# Tuning a minibinder against a bacterial HNH nuclease domain-containing protein

How do you cover exposed hydrophobic side chains without stranding the polar groups between them? That is the problem at this site on a bacterial HNH nuclease domain-containing protein, where helices, strands and loops mix greasy surface with charges and open backbone. Every structure and binding outcome here comes from computation, not measurement.

Target sequence: MKLEDLLHFETDDSCAICGNRGINILTIHHIDGDHNNNVYDNTILLCHNCHHKYHQNRGLSLDDIKKRKENLIRKTLTQYGINAMKIACRNDFGVVAMPFLLFHLLDYGYMSKEENQMGYGEQNDATARFAITCSGKELIEKWF

Starting binder: SYFREFLRLQAQIIDDSYTDEEAEQFADLAMRVLAEDAERREQMRSPLGALRVILELLAEFREQLPPERRAALPR

Predicted complex (target, then binder):
């Protein structure tokens, strides 16, 4: 999954701050200022005008951007996904869940599905075990 | 068992307002109900059926909580 695809998905192809689709150029802004740090939670789509406002200190602060990104992360990962990640941080076994509720976390690289999925009962394969990744632990520590 | 642990986890994954004790109580209730209900056990064999059964069992569990706890949980 490419970073651009994740960022465009989370904002429905719009500026994360103003929501404007009429601006012809959306740029990937690096929240920590390090353009080599190309991870999902350090990047956000901004239109040219909002990007300019930020760099000119004209009504858009770093805290505004961080607050908006946190809200986007909550929406994108879902509360179920975040709760599963939090529990998996406390438990080396991970969590057991229905896969369709957590598959999006695999796309972001925050959880992994165990290869030898254990069913509950010999004829029940509706669940799988998911473990948190190093990136997932870092996300929870930084944001939640 | 893994199945009881799965049930216990679902309470707090679905709503982190449930306490550890309430999650244990939910797992106990769910295990008792599923032991006697072959139709719900069959539904548990698919992902969507499992989700539906778990949500129904959580609703039944919520009705057994003291009124002040029910008022504190999301609608």
């Amino acid at each position: 999954m490419k970073l651009e695809d994740l960022l465009h998905f989370e904002t429905d192809d719009s500026c994360a701050i103003c929501g404007n689709r009429g601006i012809n150029i959306l740029t990937i802004h690096h929240i920590d200022g390090d353009h080599n740090n190309n991870v999902y939670d350090n990047t956000i789509l901004l239109c040219h005008n909002c990007h300019h406002k930020y760099h000119q200190n004209r009504g858009l602060s770093l805290d505004d951007i961080k607050k908006r990104k946190e809200n986007l992360i909550r929406k994108t990962l879902t509360q179920y996904g975040i709760n599963a990640m939090k529990i998996a941080c406390r438990n080396d076994f991970g969590v057991v869940a229905m896969p369709f509720l957590l598959f999006h976390l695999l796309d972001y690289g925050y959880m992994s599905k165990e290869e030898n999925q254990m069913g509950y009962g010999e004829q029940n394969d509706a669940t799988a075990r998911f473990a948190i990744t190093c990136s997932g632990k870092e996300l929870i520590e930084k944001w939640f | 068992s893994y199945f009881r642990e799965f049930l216990r986890l679902q309470a707090q994954i679905i709503d982190d307002s449930y306490t550890d004790e309430e999650a244990e109580q939910f797992a106990d209730l769910a295990m008792r109900v599923l032991a006697e209900d072959a139709e719900r056990r069959e539904q548990m064999r698919s992902p969507l059926g499992a989700l539906r059964v778990i949500l129904e069992l959580l609703a039944e569990f919520r009705e057994q909580l003291p009124p002040e706890r029910r008022a504190a949980l999301p609608r």

The binder has 75 residues and faces the target mainly with helices 1 and 4. Any residue below with a number above 75 belongs to the target. Each design is built from the reference, meaning the best design so far, and compared with it.

## L9V and I14T

In binder helix 1, L9 rests on the target's V95 and I14 on its Y80. Relative to the reference, the double mutant is predicted to bind about the same. V9 still covers V95 and also meets I87, while T14 only grazes Y80 and N83. Smaller side chains seem tolerable in this pairing, but neither mutation is kept.

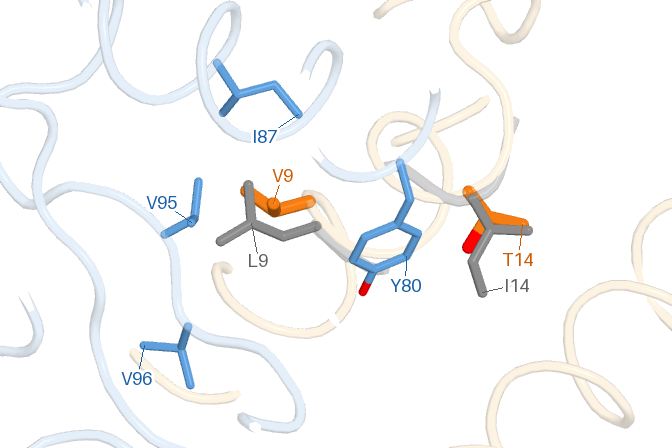
L9V and I14T near target Y80, I87, V95 and V96, with old side chains in gray, new ones in orange and target residues in blue. Throughout, dashed lines are the polar contacts of just the one model drawn; some don't hold up in repeat predictions, and the text doesn't count them.

## F3Y and L51K

F3 in helix 1 lies against the target's Y120, and L51 in helix 4 against M98 and F100. Against the reference, these mutations are predicted to leave a far poorer binder. No reliable pose emerges. Putting a charged lysine on that hydrophobic patch is the obvious suspect, although I can't separate it from F3Y.

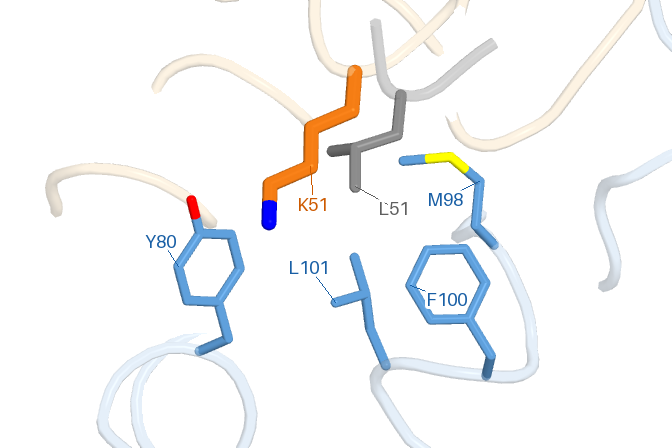
L51K with target Y80, M98, F100 and L101.

## M44N and L51V

Next, take M44N, where the helix 3 methionine just brushes target A126, together with L51V over M98 and F100. The pair is predicted to hurt binding badly, and the complex has no dependable arrangement. Valine is hydrophobic but short, so position 51 may need leucine's reach. M44N could also be responsible.

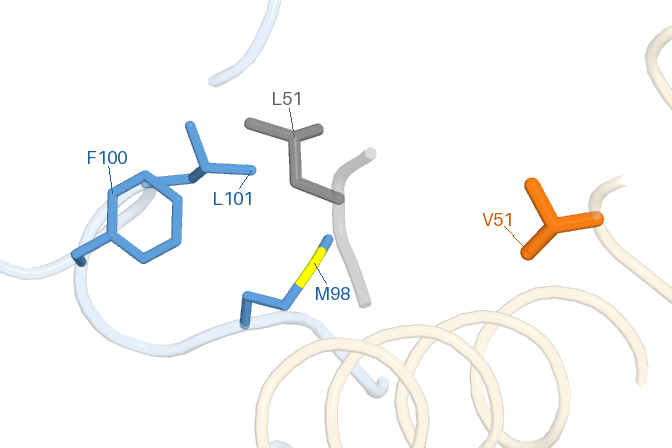
L51V laid onto the earlier design's pose, with target M98, F100 and L101.

## I14A

This mutation trims the side chain lying on target Y80 to a methyl group. Bearing I14A, the binder is expected to bind much less strongly, and it cannot be placed with confidence. Since threonine was tolerated alongside L9V, isoleucine itself seems dispensable, but alanine may leave too little beside the aromatic ring.

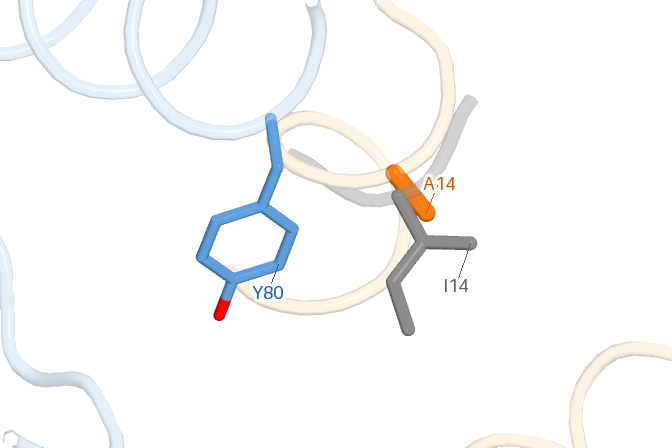
I14A beside target Y80.

## Y2F

Y2, at the start of helix 1, contacts the target's F93. Relative to the reference, Y2F is predicted to bind far better. The ring now sits against V96 and Q117, and binder P47 picks up target D125. Without a hydroxyl to keep solvated, the ring can plausibly settle against the nonpolar V96 more easily. This design becomes the reference.

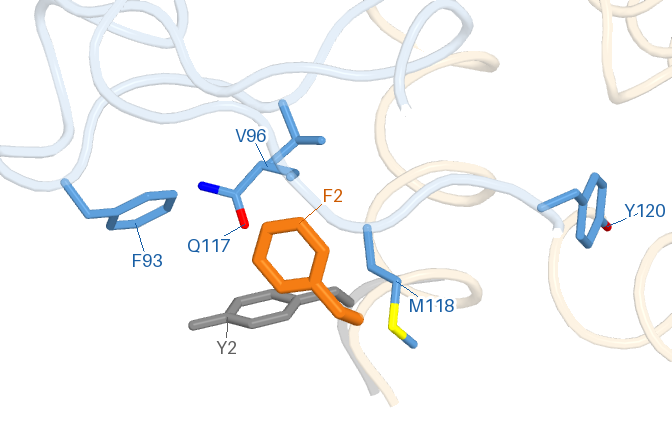
Y2F with target F93, V96, Q117, M118 and Y120.

## F6I and Q10V

F6 spreads across target V96, A97, M98 and T127, while Q10 hydrogen bonds to Y80 and the V96 backbone. Against the reference, replacing both is predicted to give a much poorer binder, with no trustworthy pose. Isoleucine lacks the broad ring, valine cannot make those side-chain hydrogen bonds, and both are β-branched, which helices tend to disfavor. Either mutation could explain the loss.

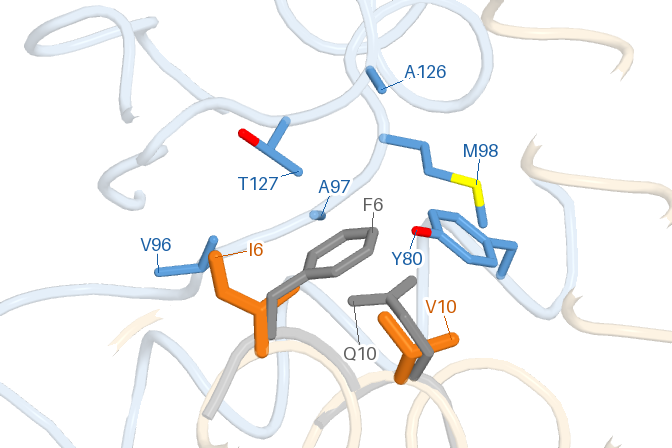
F6I and Q10V laid onto the earlier design's pose, with target Y80, V96, A97, M98, A126 and T127.

## F2N and F6I

Now consider replacing F2, which touches target V96 and Q117, along with F6, its neighbor over V96. In the prediction, this hurts binding severely, and no convincing complex forms. Removing both rings presumably strips much of the cover from the target strand, though their separate contributions are unknown.

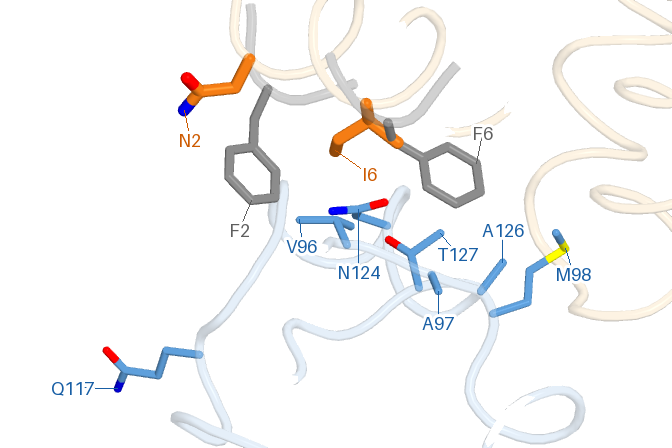
F2N and F6I with target V96, A97, M98, Q117, N124, A126 and T127.

## F3M and A50M

F3 leans on target Y120, while A50 in helix 4 hardly reaches M98 and A126. With both changed to methionine, the binder is predicted to bind more strongly. M3 finds no consistent partner, but M50 lies across M98, A126 and T127. The I13 contact with V95 and the P47 contact with D125 drop out. A long, flexible side chain filling space at position 50 is the likelier explanation, although neither mutation is tested alone. Both enter the reference.

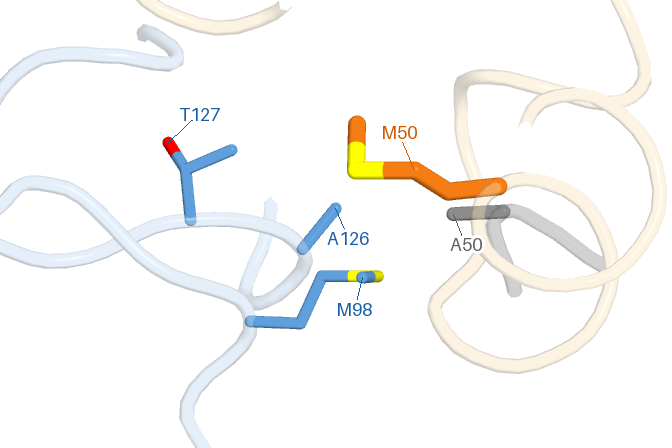
A50M with target M98, A126 and T127.

## P47M

P47 in helix 4 sits against the target's F100. Relative to the reference, P47M is expected to bind far worse, and its docking is unresolved. Proline's compact ring may suit the aromatic face, or its rigidity may set up the start of the helix. Methionine would supply neither.

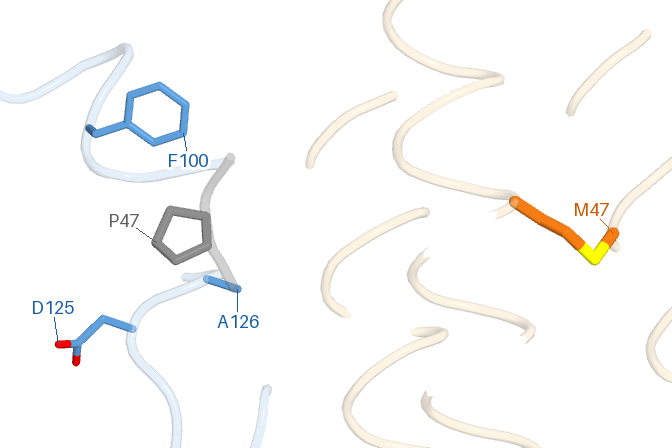
P47M laid onto the earlier design's pose, with target F100, D125 and A126.

## L9D

In the current reference, L9 only skims target I87 and V96. Against that reference, L9D is predicted to make a better binder. D9 contacts V95 and hydrogen bonds to the V96 backbone, so satisfying an exposed strand may be worth more than a loosely placed leucine.

The rest of the interface shifts too. Binder E5 gains a salt bridge to R129, F2 reaches A128 and Q12 meets I87. Meanwhile, F2 leaves Y120, L51 leaves F100 and I54 leaves M98. L9D is carried forward.

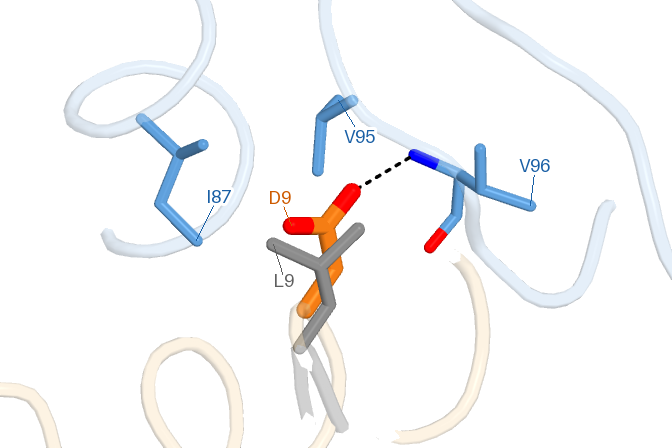
L9D with target I87, V95 and V96.

## Q10V and I14T

Take Q10, which bonds to target Y80 and the V96 backbone, and I14, now only brushing N83. Mutating them together is predicted to hurt binding greatly. T14 lies against Y80, but V10 makes just a glancing contact with M98, and binder I13 loses I87. Because I14T was tolerated in an earlier background, I suspect the missing glutamine hydrogen bonds.

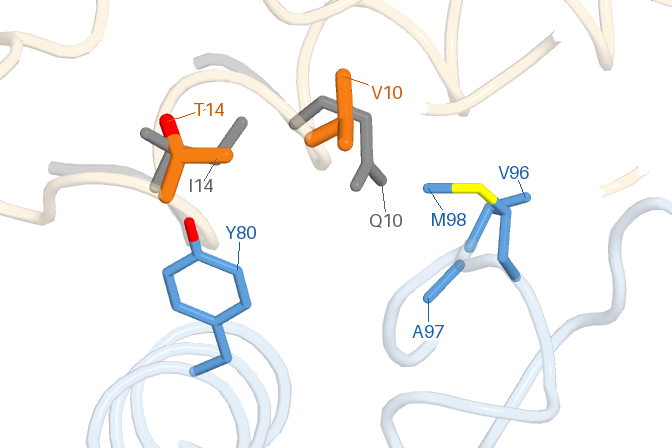
Q10V and I14T with target Y80, V96, A97 and M98.

## D9E and I14N

D9 touches target V95 and bonds to the V96 backbone, while I14 skims N83. Bearing these mutations, the binder is expected to bind much less strongly. E9 keeps the hydrogen bond but leaves V95, and N14 meets Y80. The E5 salt bridge goes, as do the F2 contacts with T127 and A128. Helix 4 gains contacts with A126 and F100, but these apparently cannot offset the disturbance along helix 1.

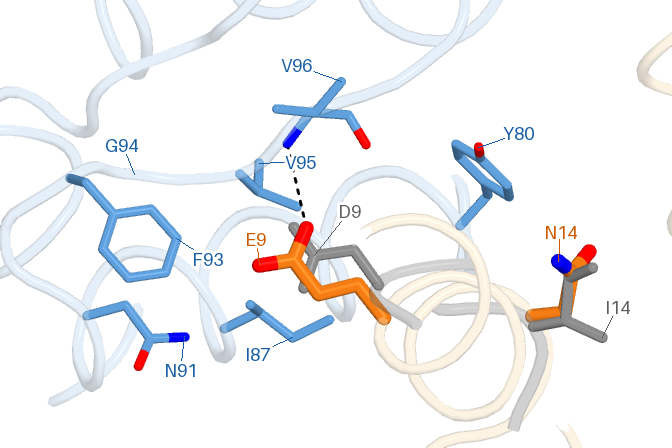
D9E and I14N with target Y80, I87, N91, F93, G94, V95 and V96.

## E5Y

Binder E5 forms the salt bridge with target R129. Relative to the reference, E5Y is predicted to bind worse. Y5 finds F93, but the charge pair is gone, Q10 loses its bond to Y80 and I13 slips off I87. An aromatic contact seems a poor trade for the carboxylate.

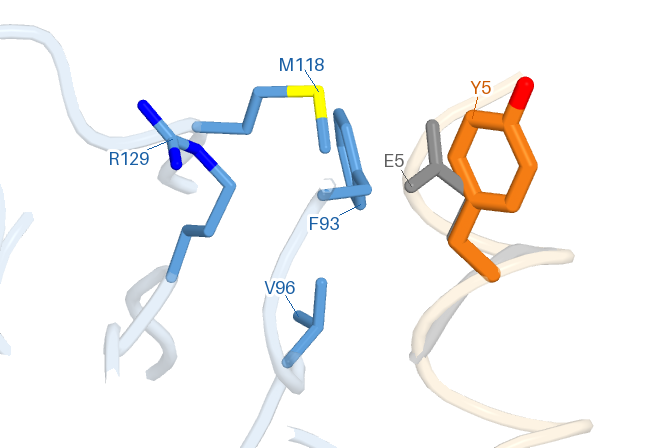
E5Y with target F93, V96, M118 and R129.

## E5Y and M50K

Here the R129 partner is replaced along with M50, which covers target M98, A126 and T127. Against the reference, the result is predicted to be a poorer binder. Y5 touches F93 and V96, while K50 keeps M98 and T127 but misses A126. E5Y alone fares similarly, so lysine's own cost is unclear. Its long hydrocarbon stem may partly stand in for methionine.

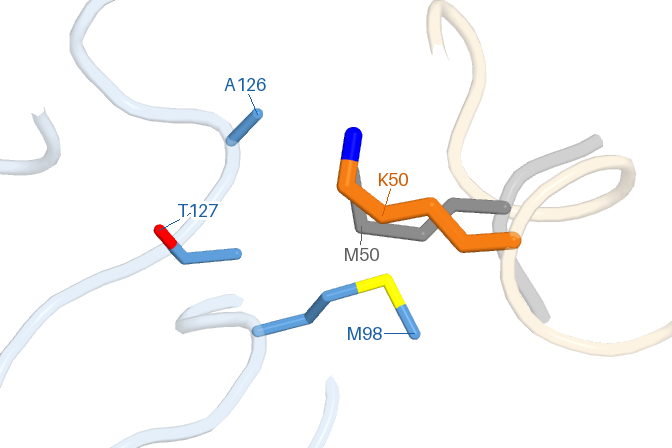
M50K with target M98, A126 and T127.

## I13V

Now for I13, which nestles among target Y80, A84, I87 and V95 and hydrogen bonds to N83 through its backbone. Shortening it to valine leaves predicted binding essentially unchanged. V13 keeps everything except V95, suggesting that the contacts with the target helix matter most here. The reference retains isoleucine.

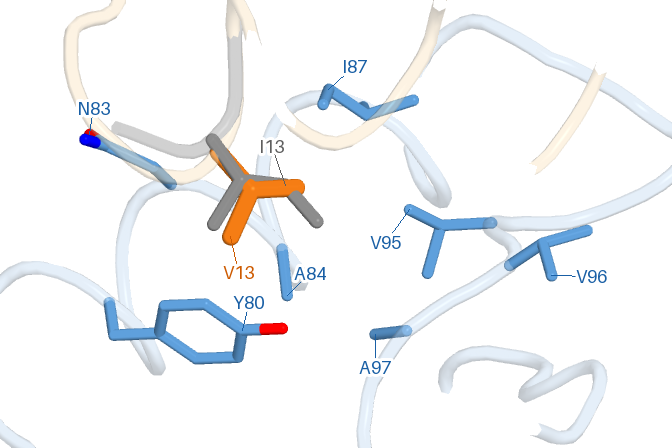
I13V with target Y80, N83, A84, I87, V95, V96 and A97.

## E5Y and I13H

This design changes both the salt-bridging E5 and the I13 tucked among Y80, A84, I87 and V95. With these mutations, the binder is predicted to bind far less strongly. Y5 again meets F93, and F2 loses T127. H13 keeps Y80, A84 and the N83 bond, reaches L101 and bonds to the Y80 backbone, but gives up I87 and V95. The drop exceeds that of E5Y alone, so a polar ring probably fits this hydrophobic pocket poorly.

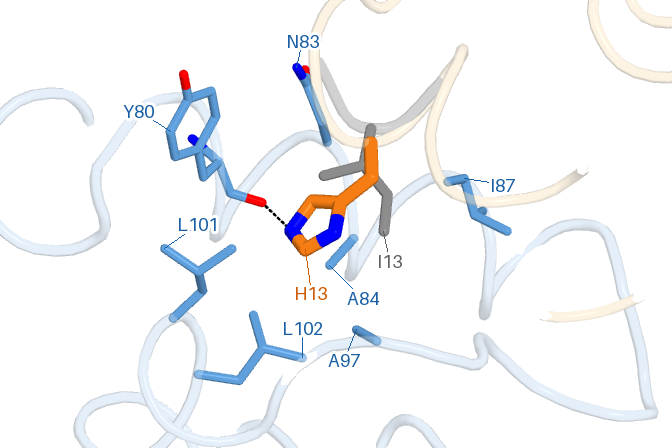
I13H with target Y80, N83, A84, I87, A97, L101 and L102.

## D9E

This adds a methylene to the side chain that contacts target V95 and the V96 backbone. Relative to the reference, D9E is expected to bind worse. E9 keeps both interactions, but F2 loses A128, and Q12 and I13 both lose I87. E5 gains V96, L51 regains F100 and I54 regains M98. My inference is that the longer side chain holds its hydrogen bond by nudging helix 1 out of its preferred position.

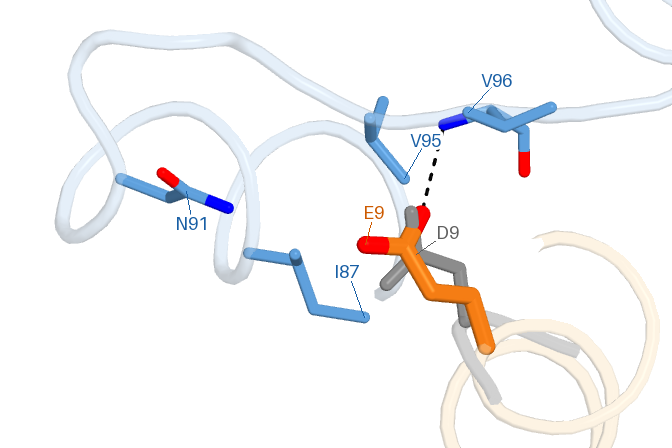
D9E with target I87, N91, V95 and V96.

## What this target wants from a binder

The best design carries Y2F, F3M, L9D and A50M. It has a confidently modelled interface and is predicted to bind far better than the starting binder.

Final binder: SFMREFLRDQAQIIDDSYTDEEAEQFADLAMRVLAEDAERREQMRSPLGMLRVILELLAEFREQLPPERRAALPR

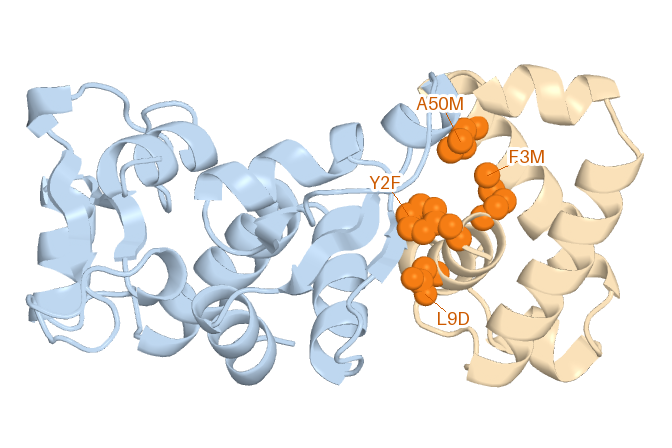
The final complex, with the target in pale blue, the binder in pale orange and side chains that differ from the start as orange spheres.

Along helix 1, the predictions favor hydrophobic cover interleaved with well-placed polar groups. F2 and F6 cover the surface around target V96 and T127, though the evidence for F6 comes only from double mutants. Position 13 wants isoleucine or valine against Y80, A84 and I87. Between them, E5 pairs with R129, a short aspartate at position 9 bonds to the V96 backbone, and Q10 links that backbone to Y80. D16 also contacts N83 and pairs with K86, but is never varied.

On helix 4, the predictions favor nonpolar side chains: P47 and the untested L48 on target F100, with M50 and L51 on M98. They argue against methionine at 47, alanine at 14, tyrosine at 5 and glutamate at 9. Less certainly, since these come from paired mutations, they also disfavor histidine at 13, valine at 10, and shortening or charging L51.